# Nanobody design against a transglutaminase-like enzyme from Eggerthellaceae

Target sequence: MDIDFAKKKERRVFNNVKLLIRTYGPENARRIRLRVLEFNTARFLADIPETPPPRRHKLTNRKEEYAVDVKHPFRLVFTPDPASPKSADGAYDISEVTGIIILRVEDYHGN

Starting nanobody, numbered sequentially like the target: QVQLVESGGGLVQPGRSLRLSCAASGYSLLYRTLAWYRQAPGKQRELVASITYDEETNYADSVKGRFTISRDNGKNTVYLQMNSLKPEDTAVYYCNVWDTDYWGQGTQVTVSS

The two are predicted to dock like this:
């Protein structure tokens, strides 16, 4: 899938392994790189497993935001590219989503 | 067909206020970092303010406490509220979507007595 970033800081950090380690620590950096490789390899968002290790899931209190696991309690939050196809009810058809925007890394309390 | 259209510039006296708007068409500003830049004659373009999708703001030191950047995602628009204007704020003001070549045409702000 095509990967974009909402913030210039996250783009810079994700594209530099030393910065990634310094920002998130070595274990989170390793897991983030695995999740990004899975995003790059997948054709559609639906191809990212809902089972561990990624455990793709939709956030309950935020429309159209999704997460995958990194080092507990942290998660990598992203959204479908706003240009992605939608079904008749206005929700994204994740079987047709080919691009995503990485929003942030957060803990389960939003930190 | 991406267009960014700035408005709200003009000639004002020192100490007055202006509000700039930048409306986007053909491109969604949702989940993007938006910025205002300015360029005075004979100077380099400088960052004035930026706002992230989750409304984290950053300001140039020269405008802190006087300028406020905001966004309305429903209107696909970014704003710059400029209070306590000084002659040094005289410039062409541009809106920009970070990490893109999308720029507005600019709007002139002139502060003089």
């Amino acid at each position: 899938m095509d990967i974009d970033f909402a913030k210039k800081k996250e783009r810079r950090v994700f594209n530099n392994v030393k910065l990634l380690i310094r920002t998130y620590g070595p274990e989170n950096a390793r897991r983030i790189r695995l999740r990004v490789l899975e995003f790059n390899t997948a054709r559609f968002l639906a191809d990212i497993p809902e089972t561990p290790p990624p455990r793709r899931h939709k956030l309950t209190n935020r429309k159209e935001e999704y997460a995958v696991d990194v080092k507990h309690p942290f998660r990598l939050v992203f959204t479908p590219d706003p240009a992605s196809p939608k079904s008749a009810d206005g929700a994204y058809d994740i079987s047709e989503v080919t691009g995503i925007i990485i929003l942030r890394v957060e803990d389960y309390h939003g930190n | 067909q991406v267009q960014l259209v700035e408005s709200g510039g003009g000639l004002v006296q020192p100490g007055r206020s202006l509000r700039l708007s930048c409306a986007a068409s053909g491109y969604s500003l949702l989940y993007r970092t938006l910025a205002w830049y300015r360029q005075a004659p004979g100077k380099q373009r400088e960052l004035v303010a930026s706002i992230t999708y989750d409304e984290e703001t950053n300001y140039a030191d020269s405008v802190k406490g006087r300028f406020t950047i905001s966004r309305d995602n429903g209107k696909n628009t970014v704003y710059l509220q400029m209070n306590s204007l000084k002659p040094e704020d005289t410039a062409v003001y541009y809106c920009n979507v970070w990490d893109t070549d999308y720029w507005g045409q600019g709007t002139q702000v002139t502060v003089s007595s």

All structures and outcomes here are computed predictions, and none has been checked by experiment.

## Step 1: Y31S

If the binder is given Y31S, in CDR1, it will likely bind the target worse. A large aromatic side chain gives way to a small polar one. Neither version has a reliable modelled pose, so contacts cannot explain the decline. The starting design remains the current lead.

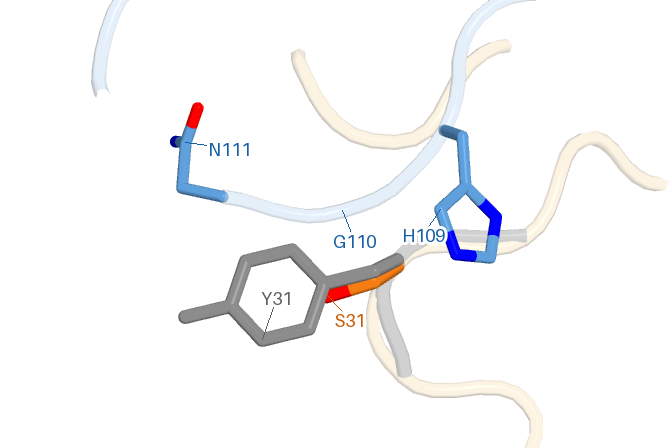
Y31S near target H109, G110 and N111, with the old binder laid onto the new pose, the old side chain gray, the new one orange and target residues blue. These views use one predicted model apiece and draw its polar contacts as dashes; the text follows the consensus of the predictions, so the two can differ.

## Step 2: W98E

The predicted interaction between the target and the W98E variant benefits. A credible pose emerges, in which E98 of CDR3 lies against target K8 and hydrogen-bonds to its backbone. An acidic side chain plausibly suits this lysine-rich stretch better than a bulky indole. The variant becomes the current lead.

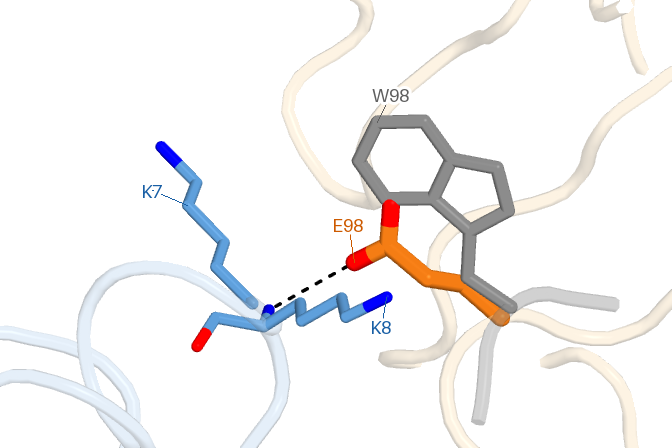
W98E beside target K7 and K8.

## Step 3: R32K

Predicted affinity for the R32K variant goes down sharply. In the current lead, R32 of CDR1 forms a salt bridge with target D4; with lysine, the pose becomes uncertain. Since the charge is preserved, arginine's reach or its broad guanidinium group probably matters. R32 stays.

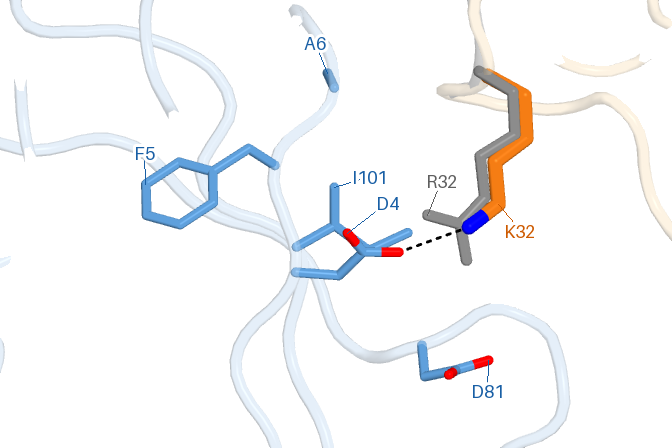
R32K with target D4, F5, A6, D81 and I101.

## Step 4: Y31H

With Y31H, the binder will likely bind the target much better. Y31 rests on target T79, I101 and L103. H31 keeps the packing with T79 and L103, gives up I101, reaches E64 and E65, and hydrogen-bonds to E65 and T79. A compact polar ring seems to suit this boundary between hydrophobic and acidic surface, whereas serine may have been too small.

Elsewhere, binder Y27 now meets target P82 in place of binder S28, L30 meets target K63, and Y53 hydrogen-bonds to the target's L103 backbone. Binder E98 loses its backbone bond to K8, and D99 stops packing on target R11. The substitution joins W98E in the current lead.

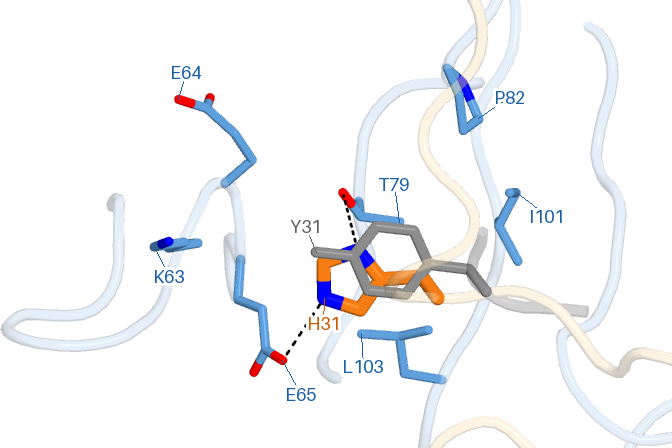
Y31H among target K63, E64, E65, T79, P82, I101 and L103.

## Step 5: Y53M

The modelled interaction between the target and the Y53M variant suffers. Y53, in CDR2, packs against target A6, K7 and L103 and hydrogen-bonds to the L103 backbone. Methionine only grazes these residues and loses the bond.

Binder H31 also loses its packing on E65 and its bond to T79, while T52 leaves target K7. This suggests that the tyrosine steadies its neighbours, and it is retained.

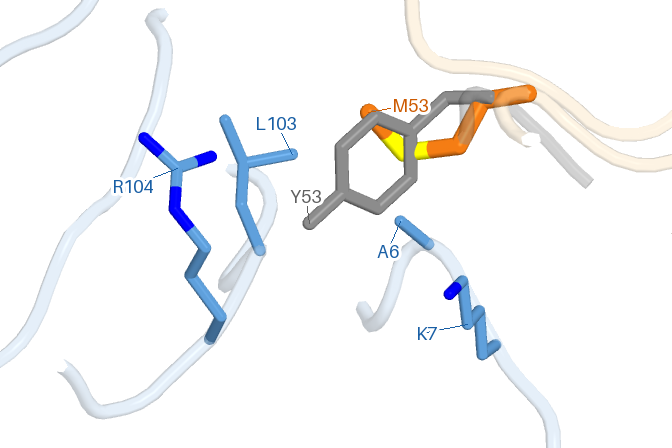
Y53M with target A6, K7, L103 and R104.

## Step 6: Y27V

Predicted affinity for the Y27V variant falls steeply. Y27, in CDR1, lies on P82 and A83 in a target loop, and with valine no dependable pose is found. Aromatic rings stack well on proline, which a short branched side chain probably cannot imitate. The current lead is unchanged.

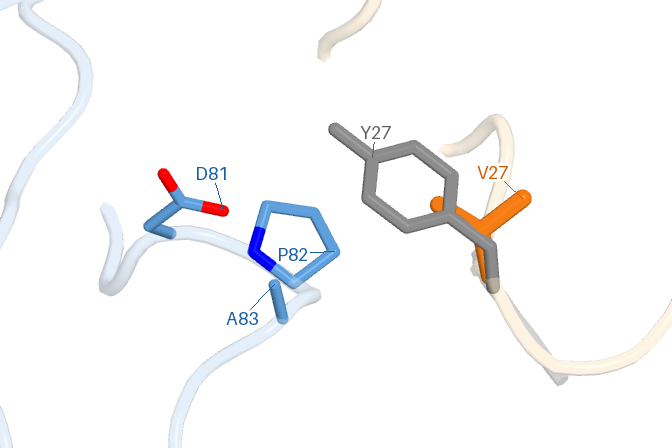
Y27V near target D81, P82 and A83, with the variant laid onto the earlier design's pose.

## Step 7: Y53V

If the binder is given Y53V, it will likely bind the target far worse. The model can no longer place it with confidence. Valine presumably cannot span target A6, K7 and L103 as tyrosine does, and its side chain cannot hydrogen-bond to the L103 backbone. Y53 stays.

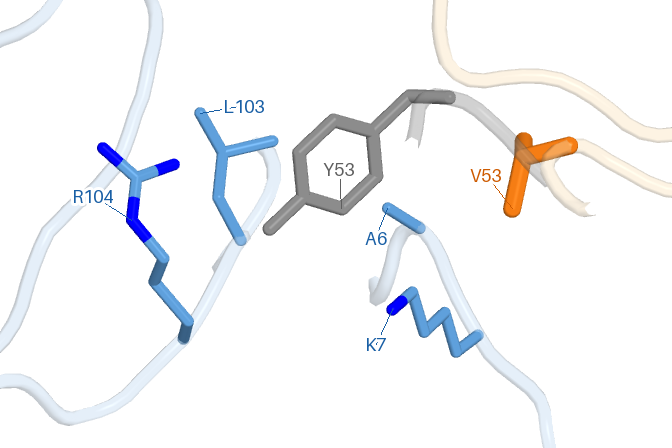
Y53V with target A6, K7, L103 and R104.

## Step 8: Y27W

The predicted interaction between the target and the Y27W variant suffers badly. Tryptophan still covers target P82 but loses A83. Binder Y53 loses its bond to the L103 backbone, and E98 loses the salt bridge it makes with target K8 in the current lead.

Binder D99 moves onto K8 and away from the like-charged target D4, but this does not compensate. The larger ring appears to shift the whole binder, and the substitution is dropped.

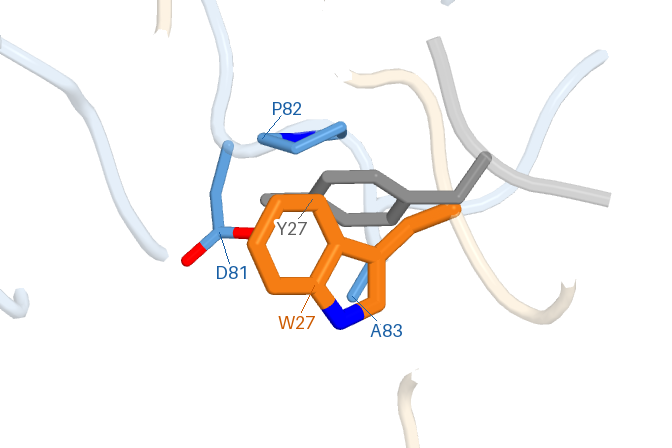
Y27W beside target D81, P82 and A83.

## Step 9: Y27R

Predicted affinity for the Y27R variant goes down a long way, and the pose becomes unreliable. A flexible, charged side chain is probably a poor replacement for tyrosine on the small nonpolar patch formed by target P82 and A83. The current lead keeps Y27.

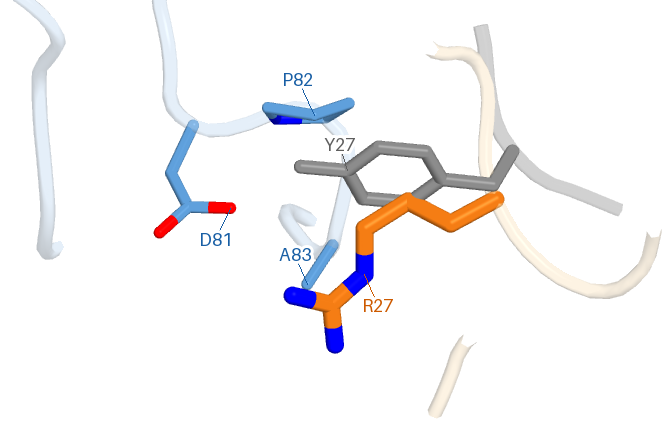
Y27R beside target D81, P82 and A83.

## Step 10: E98D

Given E98D, the binder will likely bind the target much more weakly. E98 packs against target K8 and forms a salt bridge with it, while the aspartate variant has no trustworthy pose. The charge is the same, so the shorter reach is a plausible cause. E98 is kept.

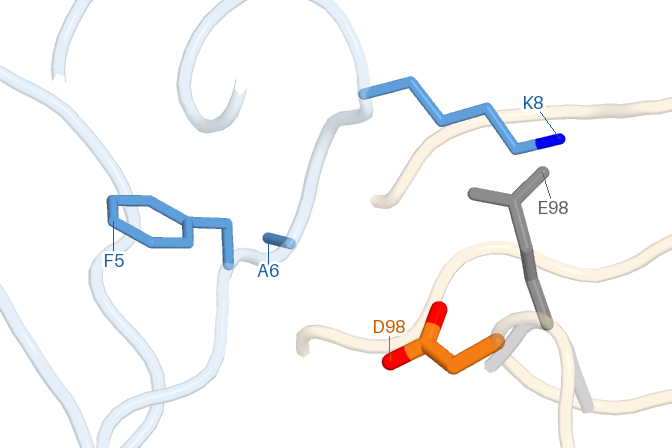
E98D near target F5, A6 and K8, with the variant laid onto the earlier design's pose.

## Step 11: Y27F

The computed interaction between the target and the Y27F variant suffers greatly, leaving no convincing pose. Only the hydroxyl is removed, and Y27's packing on target P82 and A83 does not explain why that matters so much. An aromatic ring alone appears insufficient, so tyrosine stays.

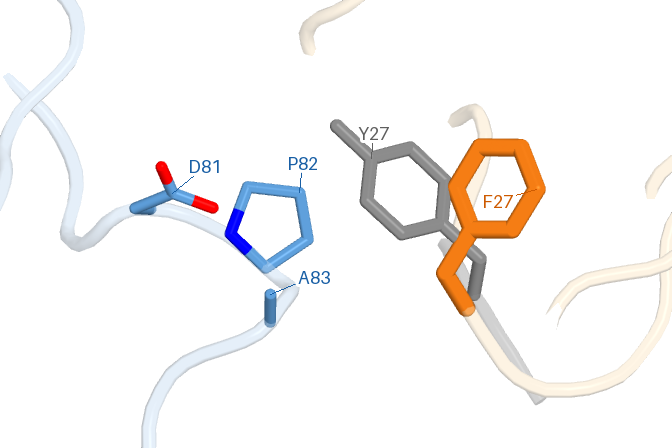
Y27F beside target D81, P82 and A83.

## Step 12: Y53I

Predicted affinity for the Y53I variant drops heavily, and its placement is uncertain. Isoleucine is hydrophobic but offers neither a flat ring for target A6, K7 and L103 nor a hydroxyl for the L103 backbone. As with methionine and valine, nonpolar character seems not to be enough. The current lead stands.

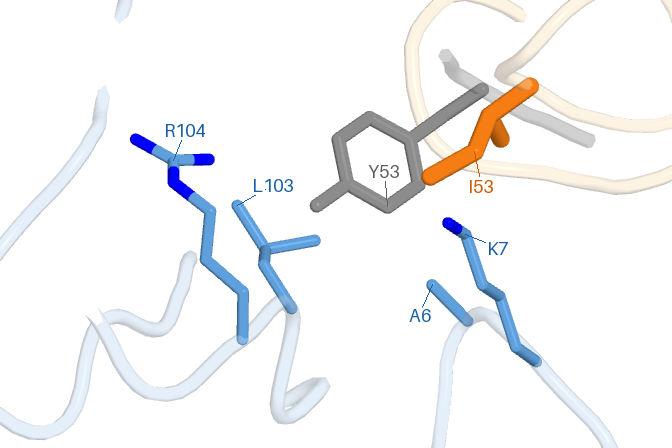
Y53I with target A6, K7, L103 and R104.

## Step 13: D99R

If the binder is given D99R, in CDR3, it will likely bind the target better. D99 forms a salt bridge with target R11 but sits close to the like-charged D4. Arginine reverses this, pairing with D4 and lying near the positive R11, and it also packs against both.

Binder E98 loses its packing and salt bridge with target K8, yet the added packing and the pairing with D4 apparently outweigh the costs. The current lead now carries Y31H, W98E and D99R.

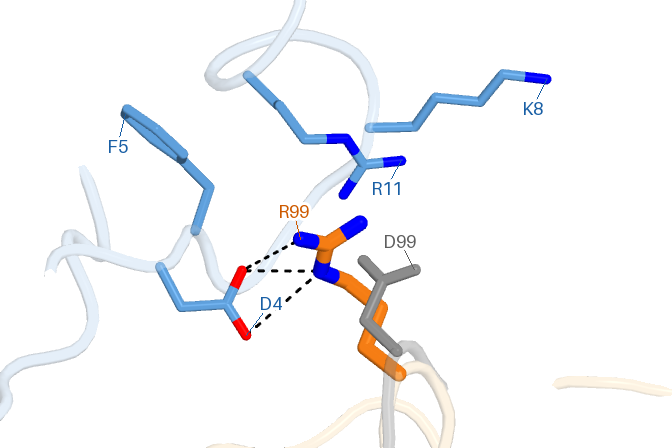
D99R with target D4, F5, K8 and R11.

## Step 14: Y27F

The predicted interaction between the target and the Y27F variant, now made alongside R99, suffers severely. Y27 still rests on target P82 and A83 in the current lead, and phenylalanine again leaves the pose unresolved. The change in CDR3 does not appear to make the hydroxyl dispensable. Y27 remains.

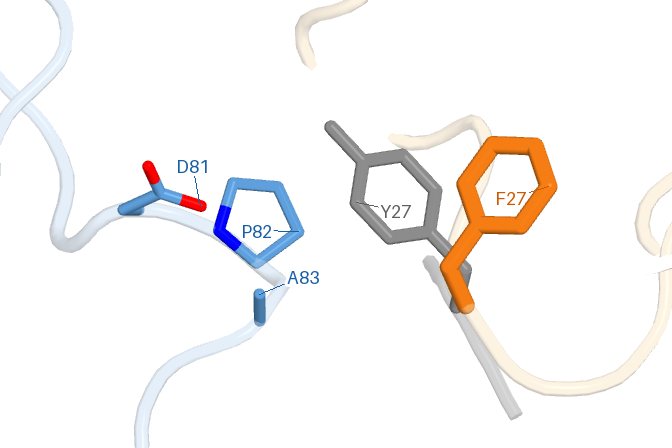
Y27F with target D81, P82 and A83.

## Step 15: S28E

Predicted affinity for the S28E variant stays about the same. S28, in CDR1, only brushes target P82 and Y92, whereas glutamate forms salt bridges with target K63 and K86. Such pairs may gain little if they are exposed, because water already solvates the charges well. The substitution is not carried forward.

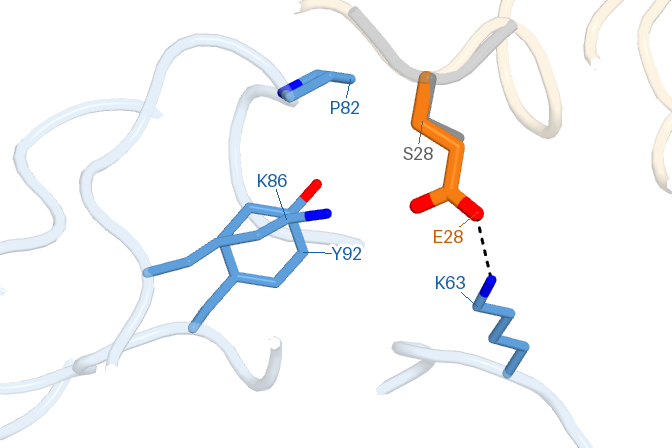
S28E among target K63, P82, K86 and Y92.

## Step 16: Y53W

With Y53W, the binder will likely bind the target far worse, and no reliable pose is found. Tryptophan is aromatic, but it is bulkier and holds its hydrogen-bond donor in a different place. It probably cannot reproduce tyrosine's fit against target A6, K7 and the L103 backbone. Y53 is retained.

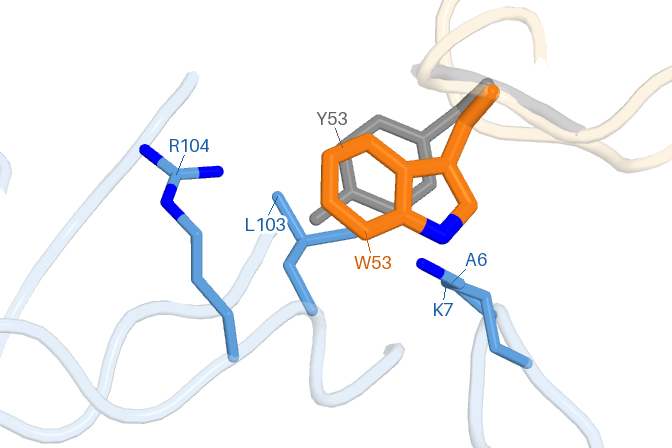
Y53W near target A6, K7, L103 and R104, with the variant laid onto the earlier design's pose.

## Step 17: Y27N

The modelled interaction between the target and the Y27N variant suffers heavily, and the pose is again in doubt. Asparagine is polar but has no ring to lay over target P82 and A83. Taken with the other replacements, this suggests that the site needs both tyrosine's shape and its hydroxyl. The current lead is unchanged.

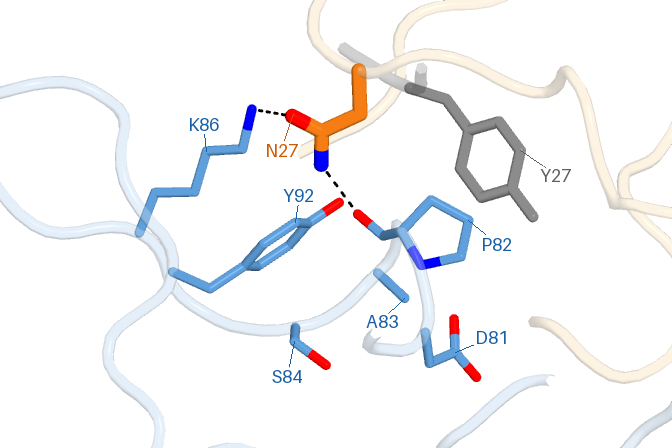
Y27N with target D81, P82, A83, S84, K86 and Y92.

## The final design

The best design comes from step 13 and carries Y31H, W98E and D99R. It is predicted to bind far better than the starting nanobody, and its interface is modelled with confidence.

Final sequence: QVQLVESGGGLVQPGRSLRLSCAASGYSLLHRTLAWYRQAPGKQRELVASITYDEETNYADSVKGRFTISRDNGKNTVYLQMNSLKPEDTAVYYCNVERTDYWGQGTQVTVSS

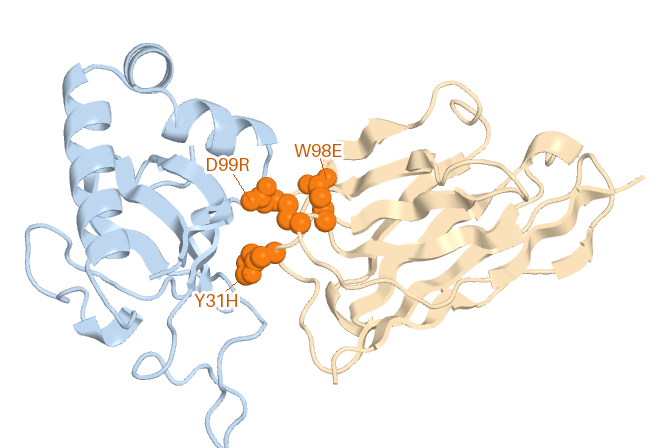
The whole final complex, with the target pale blue, the binder pale orange and the side chains that differ from the start as orange spheres.

## What the target wants from a binder

In CDR1, the predictions favor tyrosine at 27, over target P82 and A83, and histidine at 31, which hydrogen-bonds to target E65 and T79 while packing on E64 and L103. They favor arginine at 32, paired with target D4 and resting on I101. Binder L30 against target K63 and T33 bonded to the target's A6 backbone also take part, though neither was varied.

In CDR2, they favor tyrosine at 53, which covers target A6, K7 and L103 and bonds to the L103 backbone. The unvaried binder residues T52, D54 and E56 surround K7, the acidic ones forming salt bridges.

In CDR3, arginine is preferred to aspartate at 99, where it also engages target D4. Glutamate is preferred to tryptophan or aspartate at 98, although its contact with target K8 is absent from the final model.

The predictions argue against replacing Y27 or Y53, even with other aromatics, and against shortening R32 or E98 while keeping the charge. Extra salt bridges from position 28 bring no clear predicted gain. This surface appears to reward side-chain shape and reach as well as matching charge.